# Designing a minibinder for a YwqH-like family protein

A site that mixes oily and charged side chains poses a double problem: a binder has to cover the hydrophobic surface while leaving nearby charges with either water or a suitable partner. The target here, a YwqH-like family protein from Bacillales, presents such a site along its helices.

Target sequence: MSLSYVNSQIQYYNHLISLTNVSIGNKEEKIQRLKNVKSELLDIKGEFSNYERRTKEPEFTSTTWHGKLATEFHSFRLGDLVSNYRYLYQNQLSDIVSKIETIINDLNQQIQNLKEYINKYENRRSDLYNLRTKLKNEGGMN

Starting binder sequence: MSDLQKAFDSLEEALDRAKKELSSSSSDDDEDDDERSEKLKKKISKAEKLVKELKEDVEEIEN

Here is the predicted structure of the unmutated complex.
Amino acid sequence: MSLSYVNSQIQYYNHLISLTNVSIGNKEEKIQRLKNVKSELLDIKGEFSNYERRTKEPEFTSTTWHGKLATEFHSFRLGDLVSNYRYLYQNQLSDIVSKIETIINDLNQQIQNLKEYINKYENRRSDLYNLRTKLKNEGGMN
Amino acid sequence: MSDLQKAFDSLEEALDRAKKELSSSSSDDDEDDDERSEKLKKKISKAEKLVKELKEDVEEIEN
């Protein structure tokens, strides 16, 4: 096995490690962006929940959004509006957040798998470094 | 613009950002992620449609 071949193999594993680290970094960045969006959606869901909850507080004023809606609509139409509003924040937002969490978990698993590959590449490269040193000593090459 | 309309606007912006982040995830390395991301983008689009309908309904009430 020639010194030239061993150097080529070292560069091959350097390249694989570099590409794999880039992939990990891209996935970490995506995880952070998805976490930020998830947090924003959860904050907004809380706002929508607070608006609905205020419609259940006792009062004779129309200061709550539900009370204002009742002064402008038939109770039948108000029921549909409230039902659609609840469906949005209770069902659709919760489902979207849950699925974003699933994607984040999958990305974290992919990162762990890629880190295991890096460890394998590094071990193979270490063996090649040792072989190169041995070949340099035997051939007197610098 | 009422506080509720501001909340709907914020939700539309957050939903759009979520769709953009899911689309930018298709960097070369996994087609399984693409299918899951596309399904989620469709769910987000359904939510955006309902937000638009609710915004119009609330605007009619407030104006």

The binder has 63 residues, forming two helices joined by a loop. All structures and binding effects below are computed, and only experiments could confirm them. Each design is made from the best design so far and compared with it.

## 1. L11W/I44V

Does L11W/I44V increase binding, decrease it or leave it unchanged?

Predicted binding decreases, so the starting design stays. Binder Leu11 nestles among target Ile44, Phe48, Leu88 and Leu93, while the binder's own Ile44 rests on target Ile96. The variant cannot be placed reliably. Tryptophan may crowd the pocket, or valine may reach too little of the target; the two effects cannot be separated.

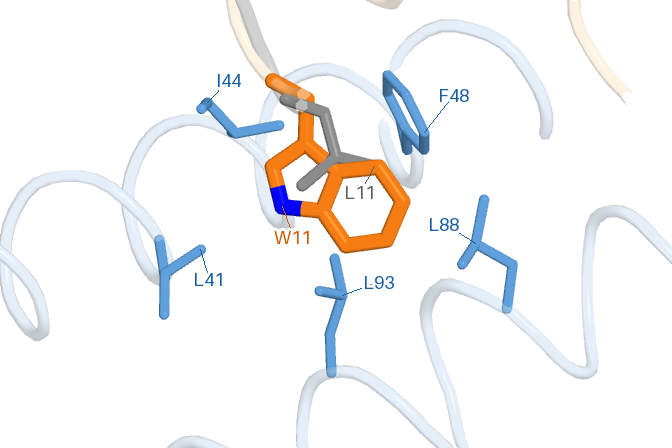
L11W overlaid on the earlier pose near target Leu41, Ile44, Phe48, Leu88 and Leu93, with the old side chain gray, the new one orange and target residues blue. In every panel, a dashed line is a polar contact in that particular model; the description keeps to bonds found in a majority of the models.

## 2. L54Q

Assume L54Q is introduced. Is binding predicted to drop?

No, it is predicted to stay about level, and leucine is retained. Binder Leu54 lies against target Asn84, Tyr85 and Leu88. Glutamine loses Leu88 but keeps the other two, and contacts shift elsewhere. These partly polar surroundings may explain why an amide is tolerated.

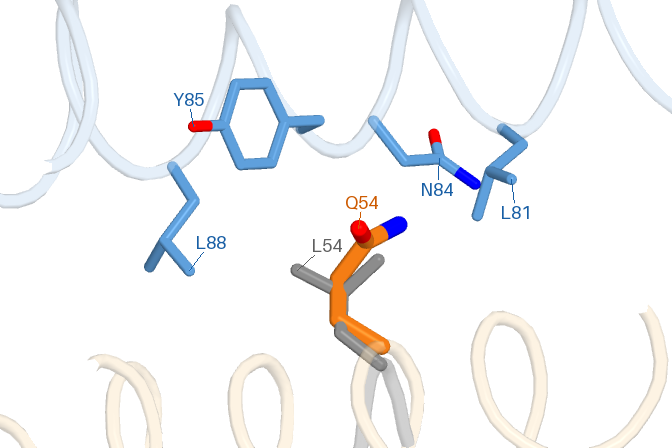
L54Q beside target Leu81, Asn84, Tyr85 and Leu88.

## 3. A7S/S10R

Would A7S/S10R be preferred over the best design so far?

Yes, it is predicted to bind better, and both substitutions are carried forward. Binder Ser7 keeps alanine's contact with target Phe48 and adds a hydrogen bond to Glu47. Binder Ser10 only grazes target Ile44, whereas Arg10 lies against it and forms salt bridges with Glu40, Asp43 and Glu47. A long, positive side chain plausibly suits this acidic patch, although either substitution could supply the gain.

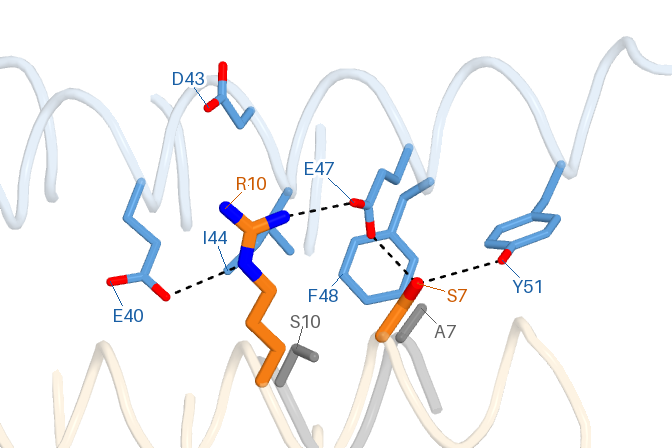
A7S/S10R with target Glu40, Asp43, Ile44, Glu47 and Phe48.

## 4. R17E

How does R17E compare with the best design so far?

It probably underperforms and is set aside. Binder Arg17 forms a salt bridge with target Glu40; glutamate loses this and touches Val37 instead. Replacing attraction with a negative charge near the acidic patch is the likely cost.

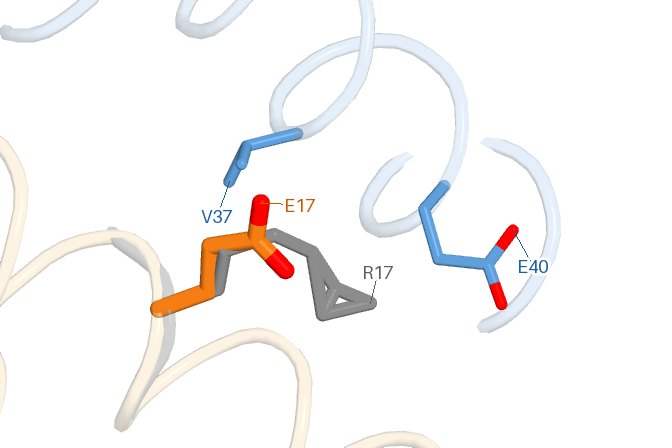
R17E near target Val37 and Glu40.

## 5. L15A

Is binding increased, decreased or unchanged by L15A?

It is predicted to decrease, so leucine stays. Binder Leu15 only brushes target Leu41 and Ile96, and alanine makes no lasting contact. Other contacts vanish too, including that of binder Leu11 with target Leu93, suggesting that Leu15 supports the surrounding interface.

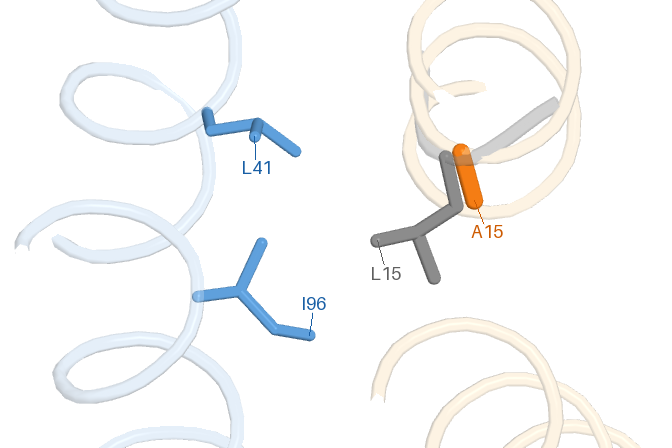
L15A near target Leu41 and Ile96.

## 6. R10F

Suppose R10F is made. Is binding expected to fall?

Yes, it is expected to fall sharply, and arginine is kept. No dependable bound arrangement emerges. Phenylalanine offers bulk but cannot replace the salt bridges from binder Arg10 to target Glu40, Asp43 and Glu47, which suggests that charge matters here.

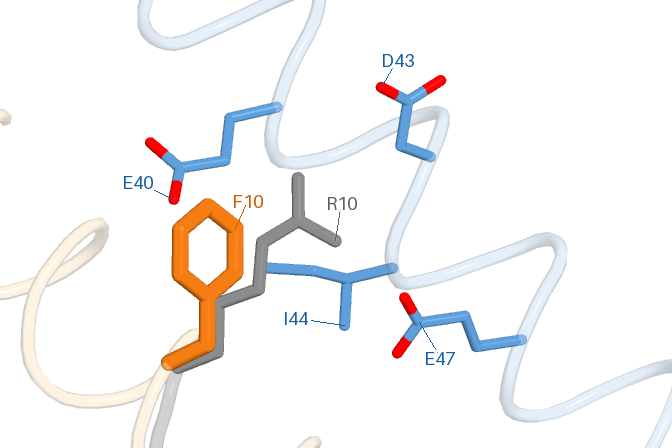
R10F overlaid on the earlier pose, with target Glu40, Asp43, Ile44 and Glu47.

## 7. R17Q/R36Y

Would R17Q/R36Y be preferred for engaging the target?

No, the best design so far is predicted to bind better and stays. Binder Gln17 trades the salt bridge with target Glu40 for contact with Val37. Binder Tyr36 keeps arginine's contact with target Ile103 and adds Lys99 and Thr102, while binder Asp29 loses its bridge to target Lys27. The extra packing may not repay the lost charge pairs.

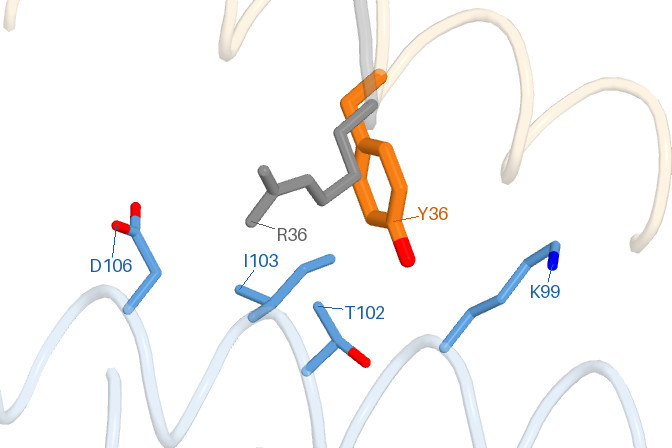
R36Y with target Lys99, Thr102, Ile103 and Asp106.

## 8. E60D

How does E60D affect this binder?

It probably matches the best design so far and is not adopted. Binder Glu60 pairs with target Arg77, while the shorter aspartate holds no steady contact. That salt bridge appears to contribute little.

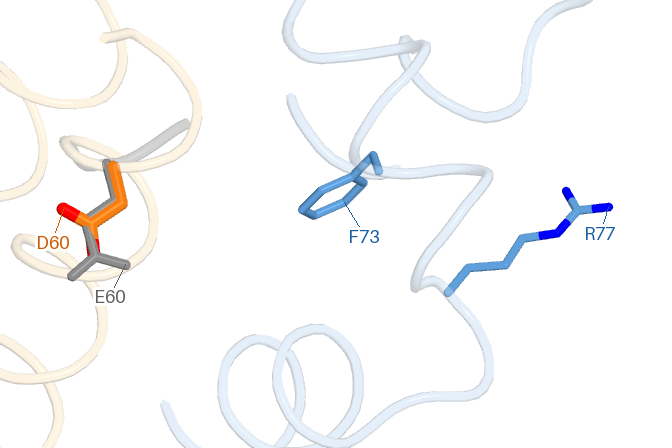
E60D near target Phe73 and Arg77.

## 9. R17Y/E21F

Does R17Y/E21F raise binding, lower it or leave it unchanged?

It lowers predicted binding greatly and is discarded. Binder Arg17 and Glu21 form salt bridges with target Glu40 and Arg33, respectively. Aromatic rings cannot reproduce either pairing, which may be why the variant has no reliable placement.

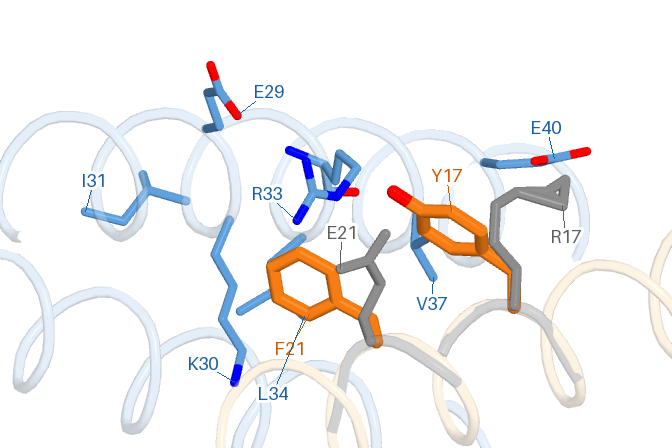
R17Y/E21F overlaid on the earlier pose, near target Lys30, Arg33, Val37 and Glu40.

## 10. K46R

Assume K46R is introduced. Is binding predicted to drop?

No, it is predicted to hold roughly steady, and the substitution is not kept. Lysine and arginine at binder position 46 both just skim target Gln92 and carry the same charge, so little changes locally.

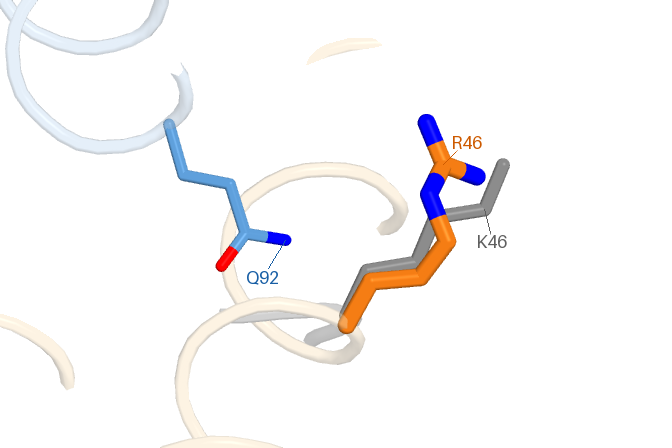
K46R beside target Gln92.

## 11. F8L/D57E

Would F8L/D57E be favored over the best design so far?

No, it is predicted to bind far worse and is dropped. Binder Phe8 sits against target Phe48 and Tyr85, and binder Asp57 pairs with target Arg77. The variant's placement is uncertain. Lost aromatic packing is a plausible cause, but the longer acid at position 57 could also contribute.

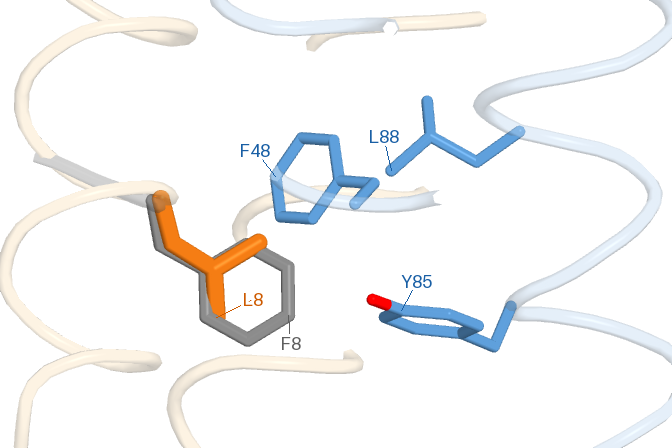
F8L overlaid on the earlier pose, with target Phe48, Tyr85 and Leu88.

## 12. I61L

How does I61L fare against the best design so far?

It probably outperforms it and is carried forward. Binder Ile61 rests on target Glu72 and Phe73, whereas leucine lightly touches His74, Leu78 and Leu81. Its different branching may fit better, but such faint contacts do not clearly explain the gain.

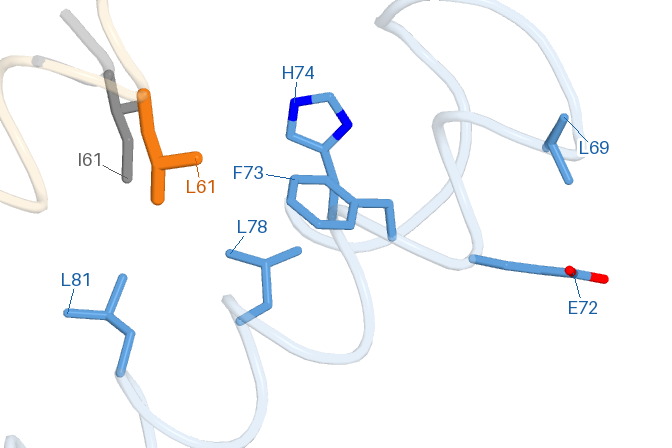
I61L among target Glu72, Phe73, His74, Leu78 and Leu81.

## 13. K46D

Is binding increased, decreased or unchanged by K46D?

Predicted binding increases greatly, and aspartate is adopted. Like lysine, binder Asp46 merely grazes target Gln92, so direct contacts do not account for the result. Since arginine makes little difference here, the charge reversal may act through longer-range electrostatics or within the binder.

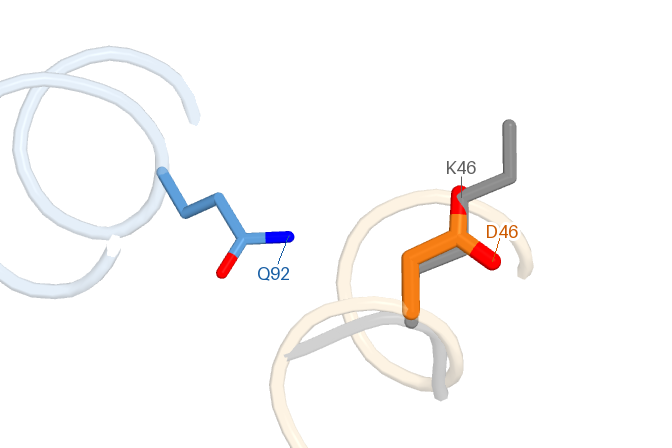
K46D beside target Gln92.

## 14. D33T

Suppose D33T is made. Is binding expected to fall?

No, it is expected to rise, and threonine is kept. Binder Asp33 sits close to another negative charge, target Asp106. Neutral threonine hydrogen-bonds to target Gln110, and contacts appear elsewhere, including binder Ala18 against target Val37. Relief of charge repulsion is a likely explanation.

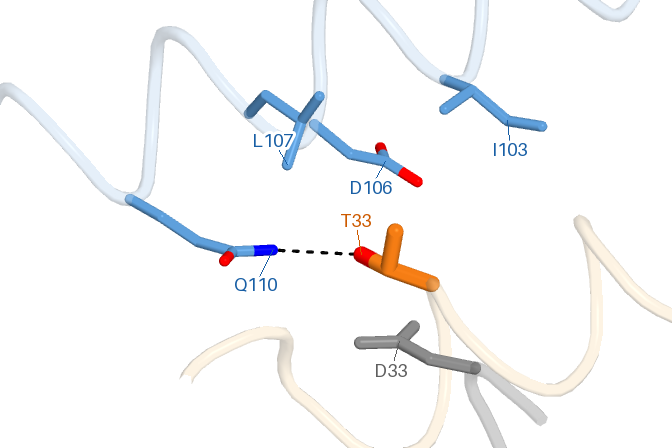
D33T with target Ile103, Asp106, Leu107 and Gln110.

## 15. D3P/R36K

Would D3P/R36K be preferred over the best design so far?

No, neither is predicted to bind better, so the pair is left out. Binder Asp3 has no persistent contact, while Pro3 meets target Tyr51 through packing and a backbone hydrogen bond. Binder Lys36 preserves arginine's contacts with target Thr102 and Ile103 and its bridge to Asp106. Any benefit may be offset as binder Asp32 comes near that same acid.

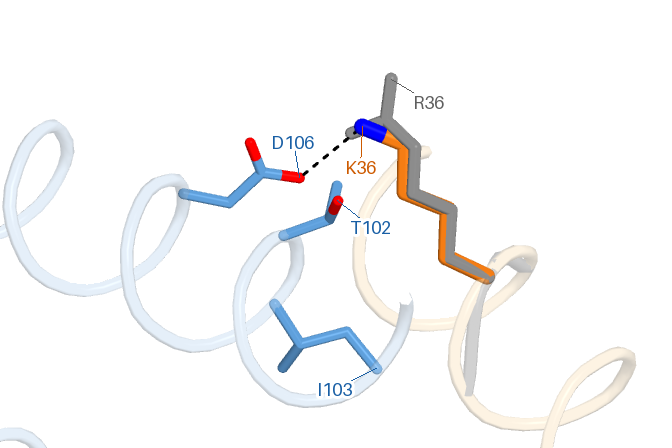
R36K with target Thr102, Ile103 and Asp106.

## 16. A14T

How does A14T compare with the best design so far?

It probably performs about equally, and alanine stays. Binder Thr14 keeps alanine's contact with target Leu41 and adds Val37, while contacts near the binder's C-terminus are lost. There seems to be room for a slightly larger residue, but no net reward.

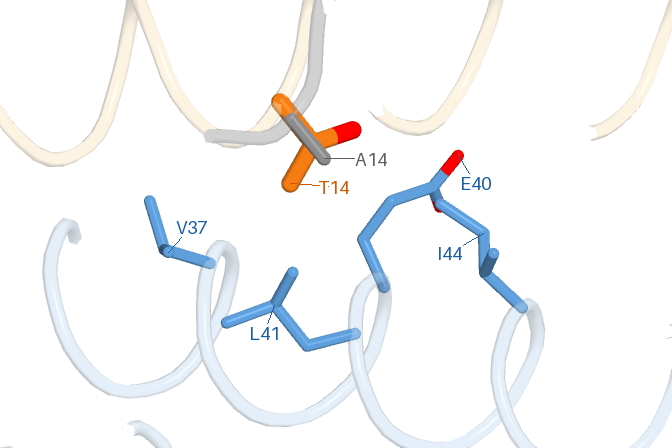
A14T near target Val37, Glu40, Leu41 and Ile44.

## 17. A18S/S37D

Does A18S/S37D strengthen binding, weaken it or leave it unchanged?

It greatly weakens predicted binding and is rejected. Binder Ala18 sits against target Val37, whereas serine only brushes Val37, Leu41 and Ile100. Binder residue 37 skims target Ile103 either way, and the binder's loop loses its links to target Ser23, Lys27 and Lys30. Added polarity beside hydrophobic surface may be responsible, through either substitution or both.

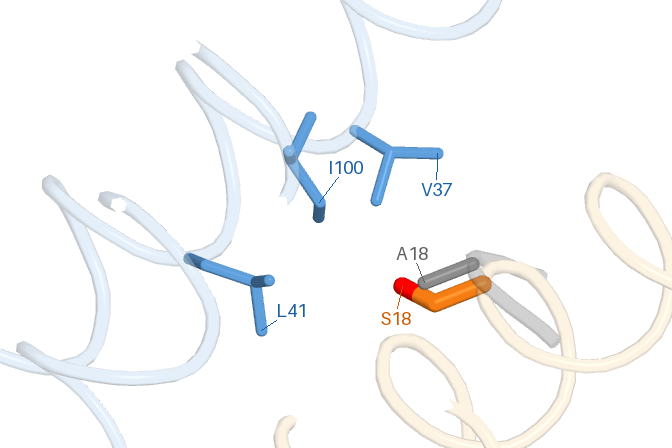
A18S near target Val37, Leu41 and Ile100.

## What this target wants from a binder

The best design overall carries A7S/S10R/D33T/K46D/I61L and is predicted to bind far better than the starting design.

Final sequence: MSDLQKSFDRLEEALDRAKKELSSSSSDDDEDTDERSEKLKKKISDAEKLVKELKEDVEELEN

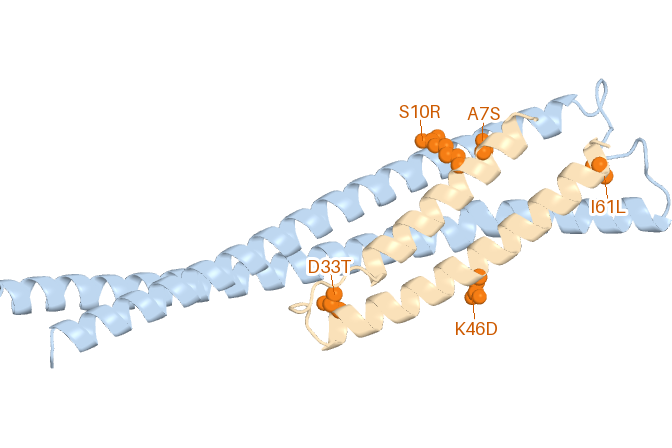
The final complex, with the target pale blue, the binder pale orange and side chains that differ from the start as orange spheres.

The predictions favor a hydrophobic center bordered by matched charges. Binder Phe8 and Leu11 cover the region around target Phe48, apparently supported by Leu15, while binder Leu40, Ile44, Leu50 and Val51 extend the packing along the second helix. At the border, they favor binder Arg10 and the hydrogen-bonding Ser7 facing the target's acidic patch, Arg17 retained nearby, and Glu21 opposite target Arg33. Neutral threonine is preferred at binder position 33, as are aspartate at 46 and leucine at 61, the latter two for unclear reasons.

Binder positions 14, 54 and 60 appear tolerant of the substitutions tried. The predictions argue against phenylalanine at 10, alanine at 15 and an acid at 17 or 33. Less certainly, because the evidence comes from paired substitutions, they also discourage resizing the central hydrophobic residues, exchanging salt bridges for aromatic rings and adding polarity at binder positions 18 and 37.